# Substitutions in a minibinder against an HxlR-type protein

Our target was a bacterial HTH hxlR-type domain-containing protein.

Target sequence: MAKRQHGSKEHPIVELLDSLGRRWSLRIIWELQDGPVKFRALRKACDGVSPSVLNTRVRELRRLELIRKTDHGYALTSDGKSLAAHLVELDRWARRWRKRHPDT

Starting binder sequence: MSEAQKPAEKELAKLMRKIMKIFNDFYDKFPNLDDLFEEIEDVYQEALDVADEAEDTGDYILGVKKAKKIVKKMQDITRRAEKASQ

In silico complex, binder last:
């Protein structure tokens, strides 16, 4: 029992949250919404995350088929673009939430 | 896990730490060698695949064999980067 898949197959959102809830994973999707970004530029956009951590995160996102590597850097796939659109809506929700709670 | 796999699991962990260090050192030492960086970036992601496969299958002995080949690939890329930067 060295390995156990955490999260139920009945709840794909739980599996996705376990993968995307790691630091930088959703941030990478956010930073790629305007086009391909090469590794070094992506690291800078992610607040100087260590290269090994960034490499691990991009590999995980590639395995989820949310990003792909191109000659011009990492880019969103069609599924990655769909996810990014949901992040834009979450950002809009967060802005409204912050207006209701400006001092928290 | 078989008794033969337990030492291999520990050895694979050591190899993966070495691979990570080679990658991070390369990033810091050779900031202007984009083509070679893209090569070592891909080799590191291959190493992550090796580690995941070993965990998924329980075959850490095969994982060690593959990870040793990856260390050699990364060392070759590093030697080429050292030559290109002189």
């Amino acid at each position: 029992m060295a390995k156990r898949q955490h999260g139920s197959k009945e709840h794909p959102i739980v599996e996705l949250l376990d993968s995307l809830g790691r630091r930088w994973s959703l941030r990478i999707i956010w930073e790629l919404q305007d086009g391909p970004v090469k590794f070094r530029a992506l690291r800078k956009a992610c607040d100087g995350v260590s290269p090994s951590v960034l490499n691990t995160r991009v590999r995980e996102l590639r395995r989820l088929e949310l990003i792909r590597k191109t000659d011009h850097g990492y880019a969103l796939t069609s599924d990655g673009k769909s996810l990014a659109a949901h992040l834009v809506e979450l950002d809009r929700w967060a802005r409204r939430w912050r207006k209701r709670h400006p001092d928290t | 896990m078989s008794e033969a796999q337990k030492p291999a699991e520990k050895e694979l962990a050591k190899l993966m730490r070495k691979i990570m260090k080679i990658f991070n050192d390369f990033y810091d030492k050779f900031p202007n060698l984009d083509d070679l960086f893209e090569e070592i970036e891909d080799v590191y992601q291959e190493a992550l695949d090796v580690a995941d496969e070993a965990e998924d299958t329980g075959d850490y002995i095969l994982g060690v064999k593959k990870a040793k080949k990856i260390v050699k690939k990364m060392q070759d890329i590093t030697r080429r980067a050292e030559k290109a930067s002189q």

Every structure here was predicted, and every verdict on binding was computed from those models rather than measured.

## The target's Arg59, Arg63 and Ser52

We began on the binder's second helix with p.Asp52Met, and what it did, basically, was leave predicted binding as it was. The aspartate had formed salt bridges with the target's Arg59 and Arg63, and methionine lay against those same arginines instead. Binder Leu48 also lost its backbone hydrogen bond to Arg59. The charge at position 52 seemed dispensable, and the starting design remained the template, meaning the best design so far, on which each new round was built.

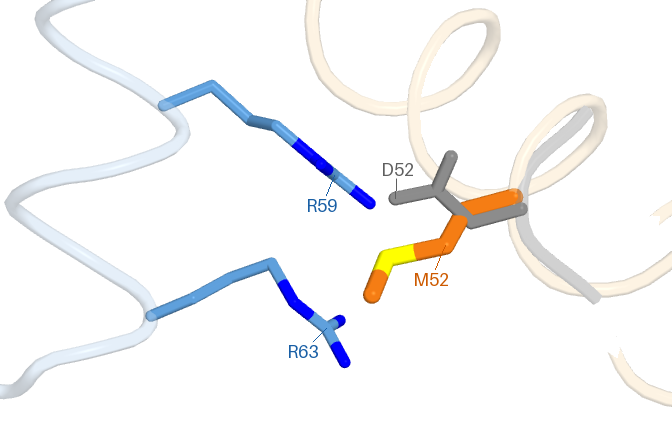
Here is p.Asp52Met, with the old side chain in gray, the new one in orange, and the target's Arg59 and Arg63 in blue. Each close-up shows one of several predicted models, with close polar atoms joined by dashes; some don't hold up in repeat predictions, and the text doesn't count them.

Relative to the template, p.Asn24Asp, on the first helix, made the modelled interaction neither stronger nor weaker. Aspartate, nearly identical to asparagine in shape, kept the hydrogen bonds to the side chain and backbone of target Ser52. Some contacts from the binder's second helix dropped away, at no apparent net cost.

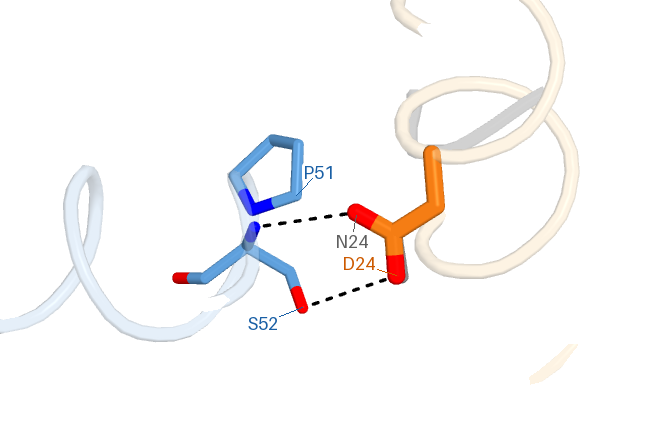
This shows p.Asn24Asp beside the target's Pro51 and Ser52.

In round three, the p.Asp52Leu variant was set against the template, and its computed binding was indistinguishable. Leucine gave up the salt bridges and only grazed target Arg59, while backbone hydrogen bonds from binder Glu41 and Leu48 disappeared. Apparently position 52 could do without close packing as well as without charge.

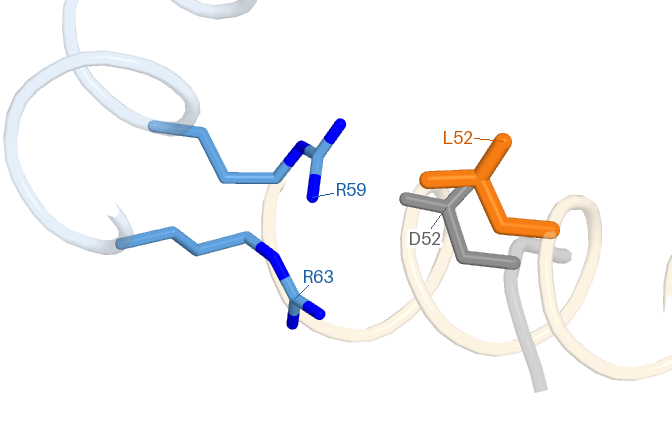
We see p.Asp52Leu with the target's Arg59 and Arg63.

## The periphery and the target's N-terminus

Carrying p.Asp76Glu on its third helix, the binder formed a predicted interaction that matched the template's. Neither acid had any lasting contact with the target, so the extra methylene presumably had nothing to act on.

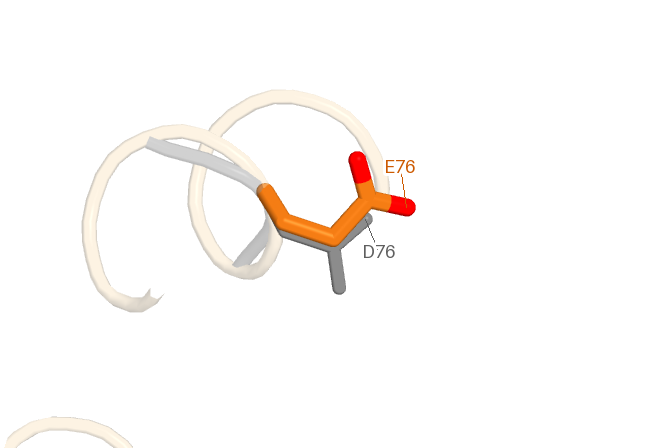
Around p.Asp76Glu, no target residue is close enough to be drawn.

Against the template, p.Asp56Trp likely tied on predicted binding. At this far end of the second helix, aspartate had merely brushed target Lys3, and tryptophan did no more. A large ring generally needs a surface to bury against, and this one seemed to find none.

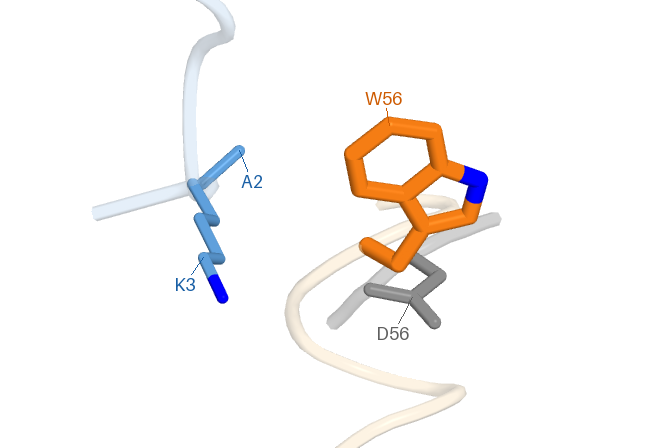
Here p.Asp56Trp appears with the target's Ala2 and Lys3.

What the neighbouring p.Glu55Leu did, basically, was leave computed binding unchanged. A glancing contact with target Lys3 became an equally faint one with Met1, suggesting that the target's N-terminus offered little to hold. After round six, the template was still the starting design.

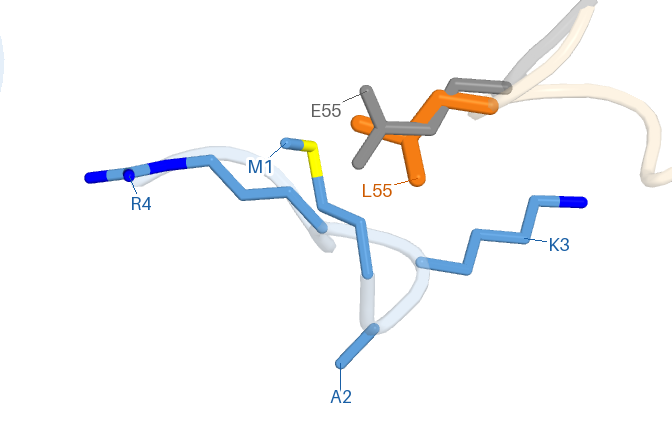
This view places p.Glu55Leu near the target's Met1, Ala2, Lys3 and Arg4.

## Around the target's Pro51 and Asn55

Relative to the template, p.Phe23Asn made the predicted interaction weaker. From the first helix, the phenylalanine ring had nestled among the target's Phe39, Pro51, Ser52 and Asn55. With asparagine, the binder could not be placed reliably, so there were no new contacts to inspect. A small polar amide was probably a poor stand-in for that broad nonpolar surface, and Phe23 stayed.

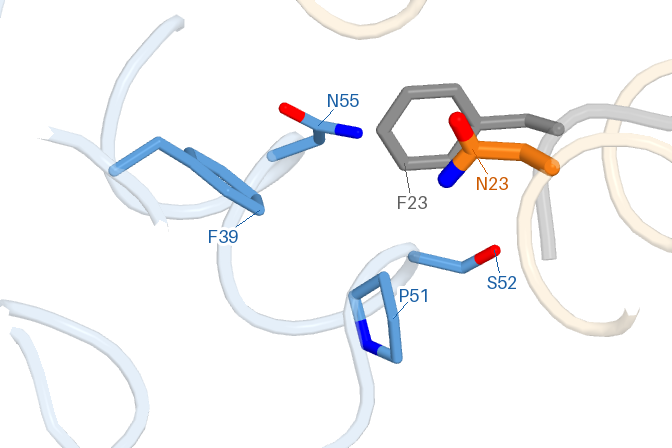
Here is p.Phe23Asn among the target's Phe39, Pro51, Ser52 and Asn55.

In round eight, the p.Gln45Asn variant was set against the template, and its predicted binding proved superior. Glutamine, midway along the second helix, had hydrogen-bonded to the target's Asn55, Arg62 and Tyr74 while leaning on Asn55 and Arg59. Asparagine kept the bond to Asn55 and bonded to Arg59 through both side chain and backbone. Elsewhere, binder Phe23 lost touch with target Phe39, binder Tyr44 left target Ser52, and binder Glu41 lost its backbone bond to target Asn55.

With so much given up, the contacts alone did not explain the gain, though the shorter amide may have fitted with less strain. This variant became the template.

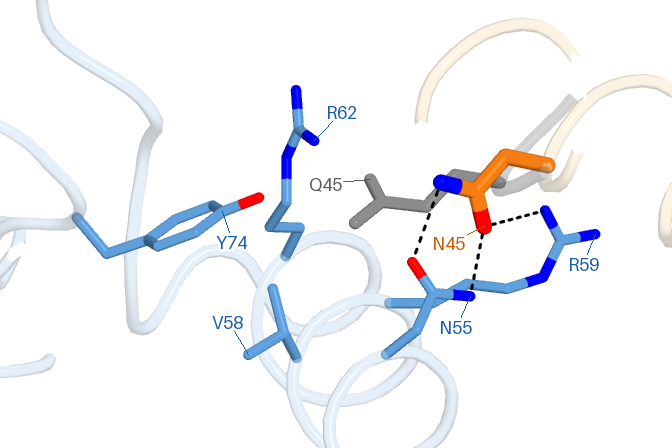
We see p.Gln45Asn with the target's Asn55, Val58, Arg59, Arg62 and Tyr74.

Carrying p.Asp28Phe, the binder formed a modelled interaction far stronger than that of the new template. Aspartate at this first-helix position had made no consistent contact, whereas phenylalanine settled against the target's Arg43 and Pro51. Both a proline ring and the long side chain of arginine make good partners for an aromatic face, so added buried surface was the likely reason. Binder Asn45 lost a hydrogen bond to target Arg59 along the way. The template now carried Phe28 and Asn45.

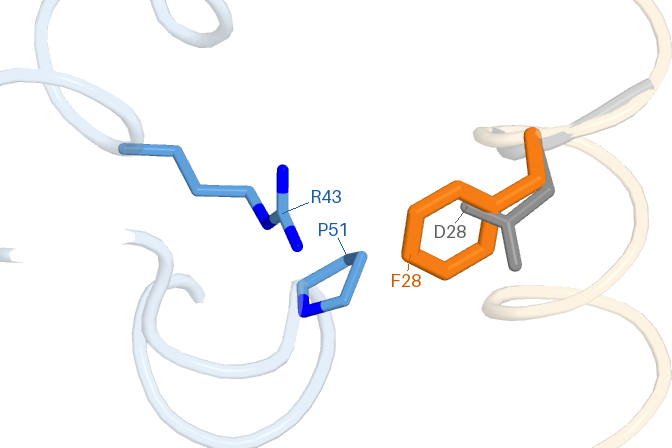
This shows p.Asp28Phe next to the target's Arg43 and Pro51.

## The arginines facing the second helix and the loop

Against that template, p.Asp49Tyr likely lost on predicted binding, and by a wide margin. By this stage, Asp49 on the binder's second helix formed salt bridges with the target's Arg59 and Arg63. Tyrosine hardly reached Arg59, and binder Asp52 lost its own bridge to Arg63. Set beside the ties at position 52, this suggested that Asp49 was the acid these arginines mainly depended on, and it was retained.

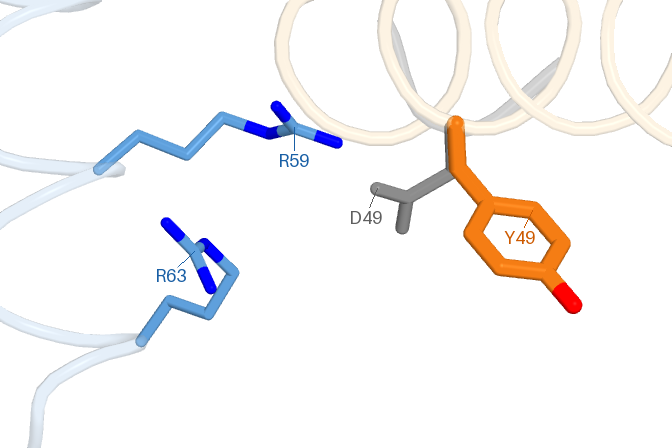
Here p.Asp49Tyr appears with the target's Arg59 and Arg63.

What p.Pro31Gln did in round eleven was reduce predicted binding sharply. The proline, in the loop after the first helix, had made a backbone hydrogen bond with target Arg40, and the glutamine variant gave no trustworthy arrangement of the complex. Any residue can supply a backbone carbonyl, so proline's contribution may have been rigidity that held the loop in position. The template kept it.

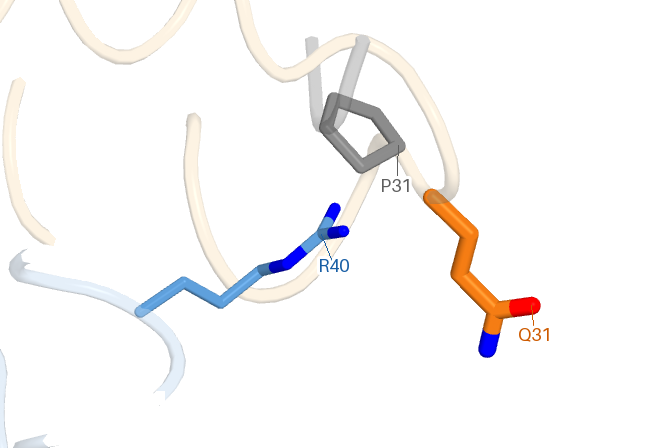
This view shows p.Pro31Gln and the target's Arg40.

Relative to the template, p.Leu48Tyr, on the second helix, made the computed interaction weaker. Tyrosine rested against target Arg59 as leucine had. Binder Phe23 regained contact with target Phe39, but binder Asp49 lost its salt bridge to target Arg63. The bulkier ring may have disturbed the neighbouring charge pairs, and the substitution was dropped.

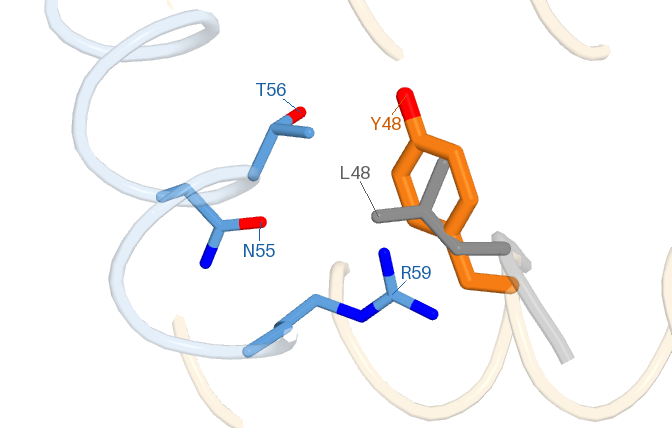
Here is p.Leu48Tyr beside the target's Asn55, Thr56 and Arg59.

## The second helix at the target's Asn55 and Tyr74

The p.Tyr44Arg variant was set against the template, and its predicted binding was far inferior. Tyrosine had lain against target Asn55, and with arginine the binder's placement became uncertain. Losing the ring could have hurt, as could bringing a positive charge toward an arginine-rich surface, but this round could not separate the two.

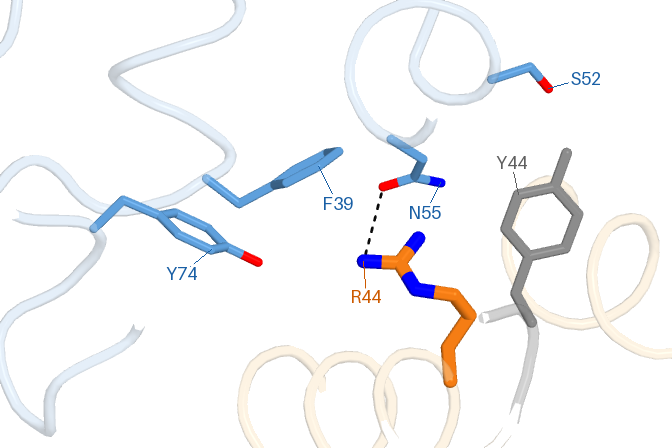
We see p.Tyr44Arg with the target's Phe39, Ser52, Asn55 and Tyr74.

Carrying p.Tyr44Phe, the binder formed a modelled interaction weaker than the template's. The ring still met target Asn55 and also touched Ser52. Binder Glu38 gained a salt bridge with target Lys69 and binder Asn45 came against target Arg59, while binder Glu41 lost contact with target Phe39. These contacts gave no clear reason for the decline. Together, the two substitutions suggested that both ring and hydroxyl mattered, and Tyr44 stayed.

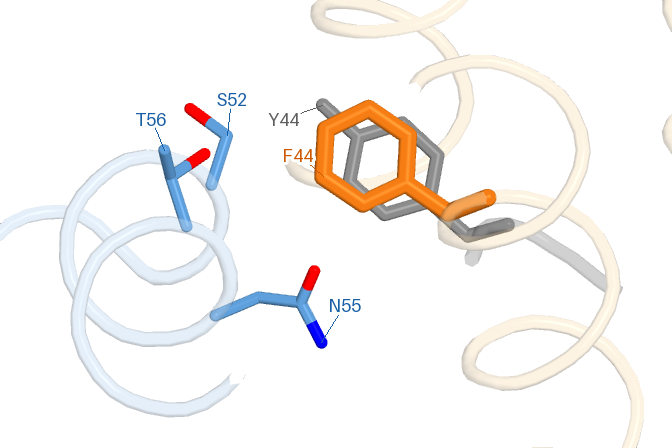
This shows p.Tyr44Phe near the target's Ser52, Asn55 and Thr56.

Against the template, p.Glu41Gln likely won on predicted binding. Glutamate had touched the target's Phe39, paired with its Lys69 and hydrogen-bonded to its Tyr74. Glutamine kept only the Tyr74 bond and added one to target Asn55, while binder Asp42 also lost its salt bridge to Lys69. An amide can donate hydrogen bonds as well as accept them, and costs less to take out of water than a carboxylate, which may have outweighed the lost charge pairs. Gln41 joined Phe28 and Asn45 in the template.

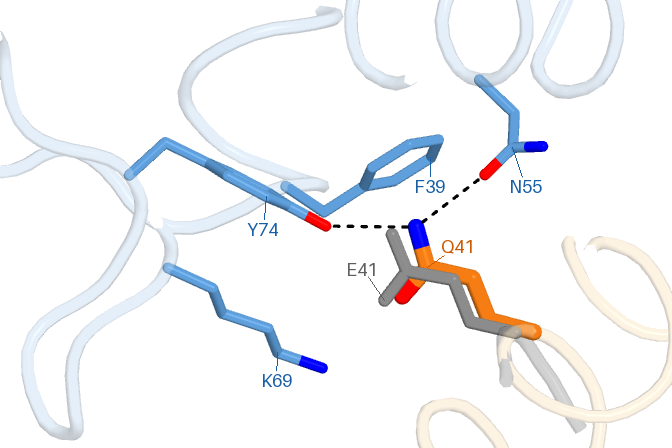
Here p.Glu41Gln appears among the target's Phe39, Asn55, Lys69 and Tyr74.

## The flanks at the target's Arg59 and Arg40

What p.Leu48Ala did, basically, was leave computed binding where it stood. Even alanine's methyl group reached target Arg59, so the rest of the leucine apparently added little. The position had tolerated a smaller residue better than it had the larger tyrosine, but with no gain, the template kept Leu48.

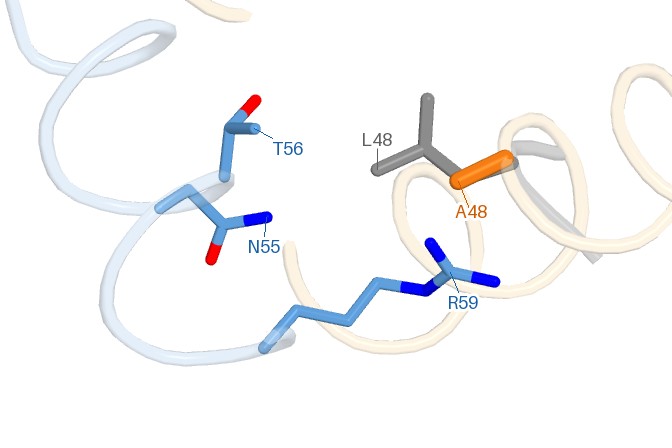
This view places p.Leu48Ala beside the target's Asn55, Thr56 and Arg59.

Relative to the template, p.Tyr27Thr made the predicted interaction weaker. From the first helix, tyrosine had spanned the target's Phe39, Arg40, Arg43 and Pro51, with a backbone hydrogen bond to Arg40. Threonine reached only Pro51, which binder Asn24 now also touched. The short side chain probably left too much of this patch uncovered, and Tyr27 stayed.

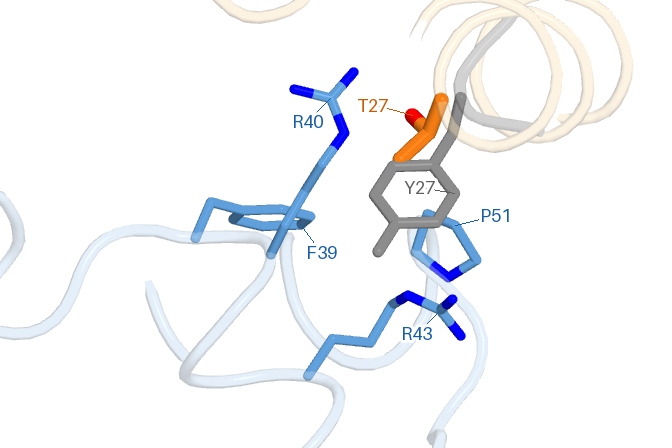
We see p.Tyr27Thr with the target's Phe39, Arg40, Arg43 and Pro51.

The p.Asp52Glu variant was set against the template, and their computed binding could not be told apart. The longer acid preserved the salt bridges to the target's Arg59 and Arg63. As with methionine and leucine earlier, position 52 appeared indifferent, and the template stood.

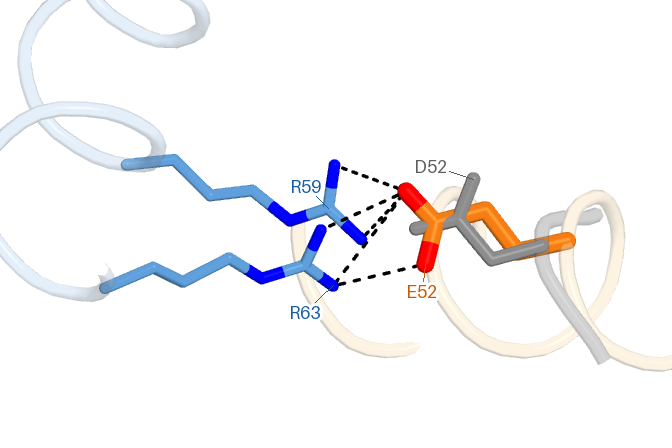
Here is p.Asp52Glu with the target's Arg59 and Arg63.

## The interface as a whole

The best design of the series was p.Asp28Phe+p.Glu41Gln+p.Gln45Asn. It was predicted to bind far better than the start, and its interface was modelled with confidence.

Its sequence: MSEAQKPAEKELAKLMRKIMKIFNDFYFKFPNLDDLFEEIQDVYNEALDVADEAEDTGDYILGVKKAKKIVKKMQDITRRAEKASQ

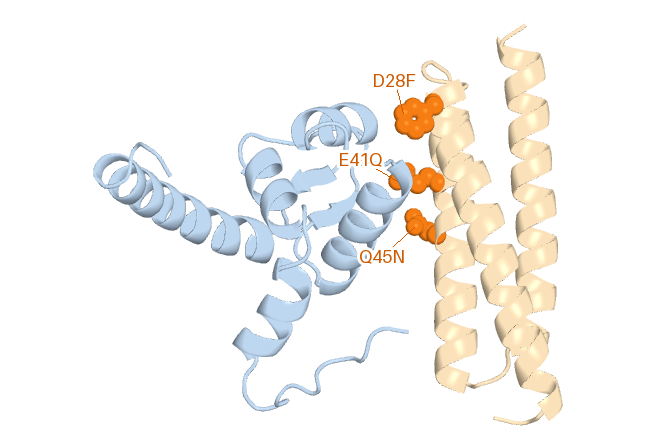
The whole final complex shows the target in pale blue and the binder in pale orange, with the side chains of p.Asp28Phe+p.Glu41Gln+p.Gln45Asn as orange spheres.

So what did this target want from a binder? On the first helix, the predictions favored aromatic residues at positions 23, 27 and 28, gathered around the target's Pro51 and extending to its Phe39 and Arg43, followed by a loop proline at 31 beside target Arg40. On the second helix, they favored tyrosine at 44 and neutral amides facing target Asn55, namely glutamine at 41 and the shorter asparagine at 45. Farther along, they favored aspartate at 49, opposite the target's Arg59 and Arg63.

Binder positions 24, 52, 55, 56 and 76 tolerated what was tried without benefiting from it, and alanine sufficed at 48. The predictions argued against small polar replacements for the rings at 23 and 27, against tyrosine at 48 or 49, and against giving up Pro31 or Tyr44. Salt bridges had to be judged site by site, since the models preferred the acid at 49, were indifferent to it at 52, and favored a neutral amide at 41.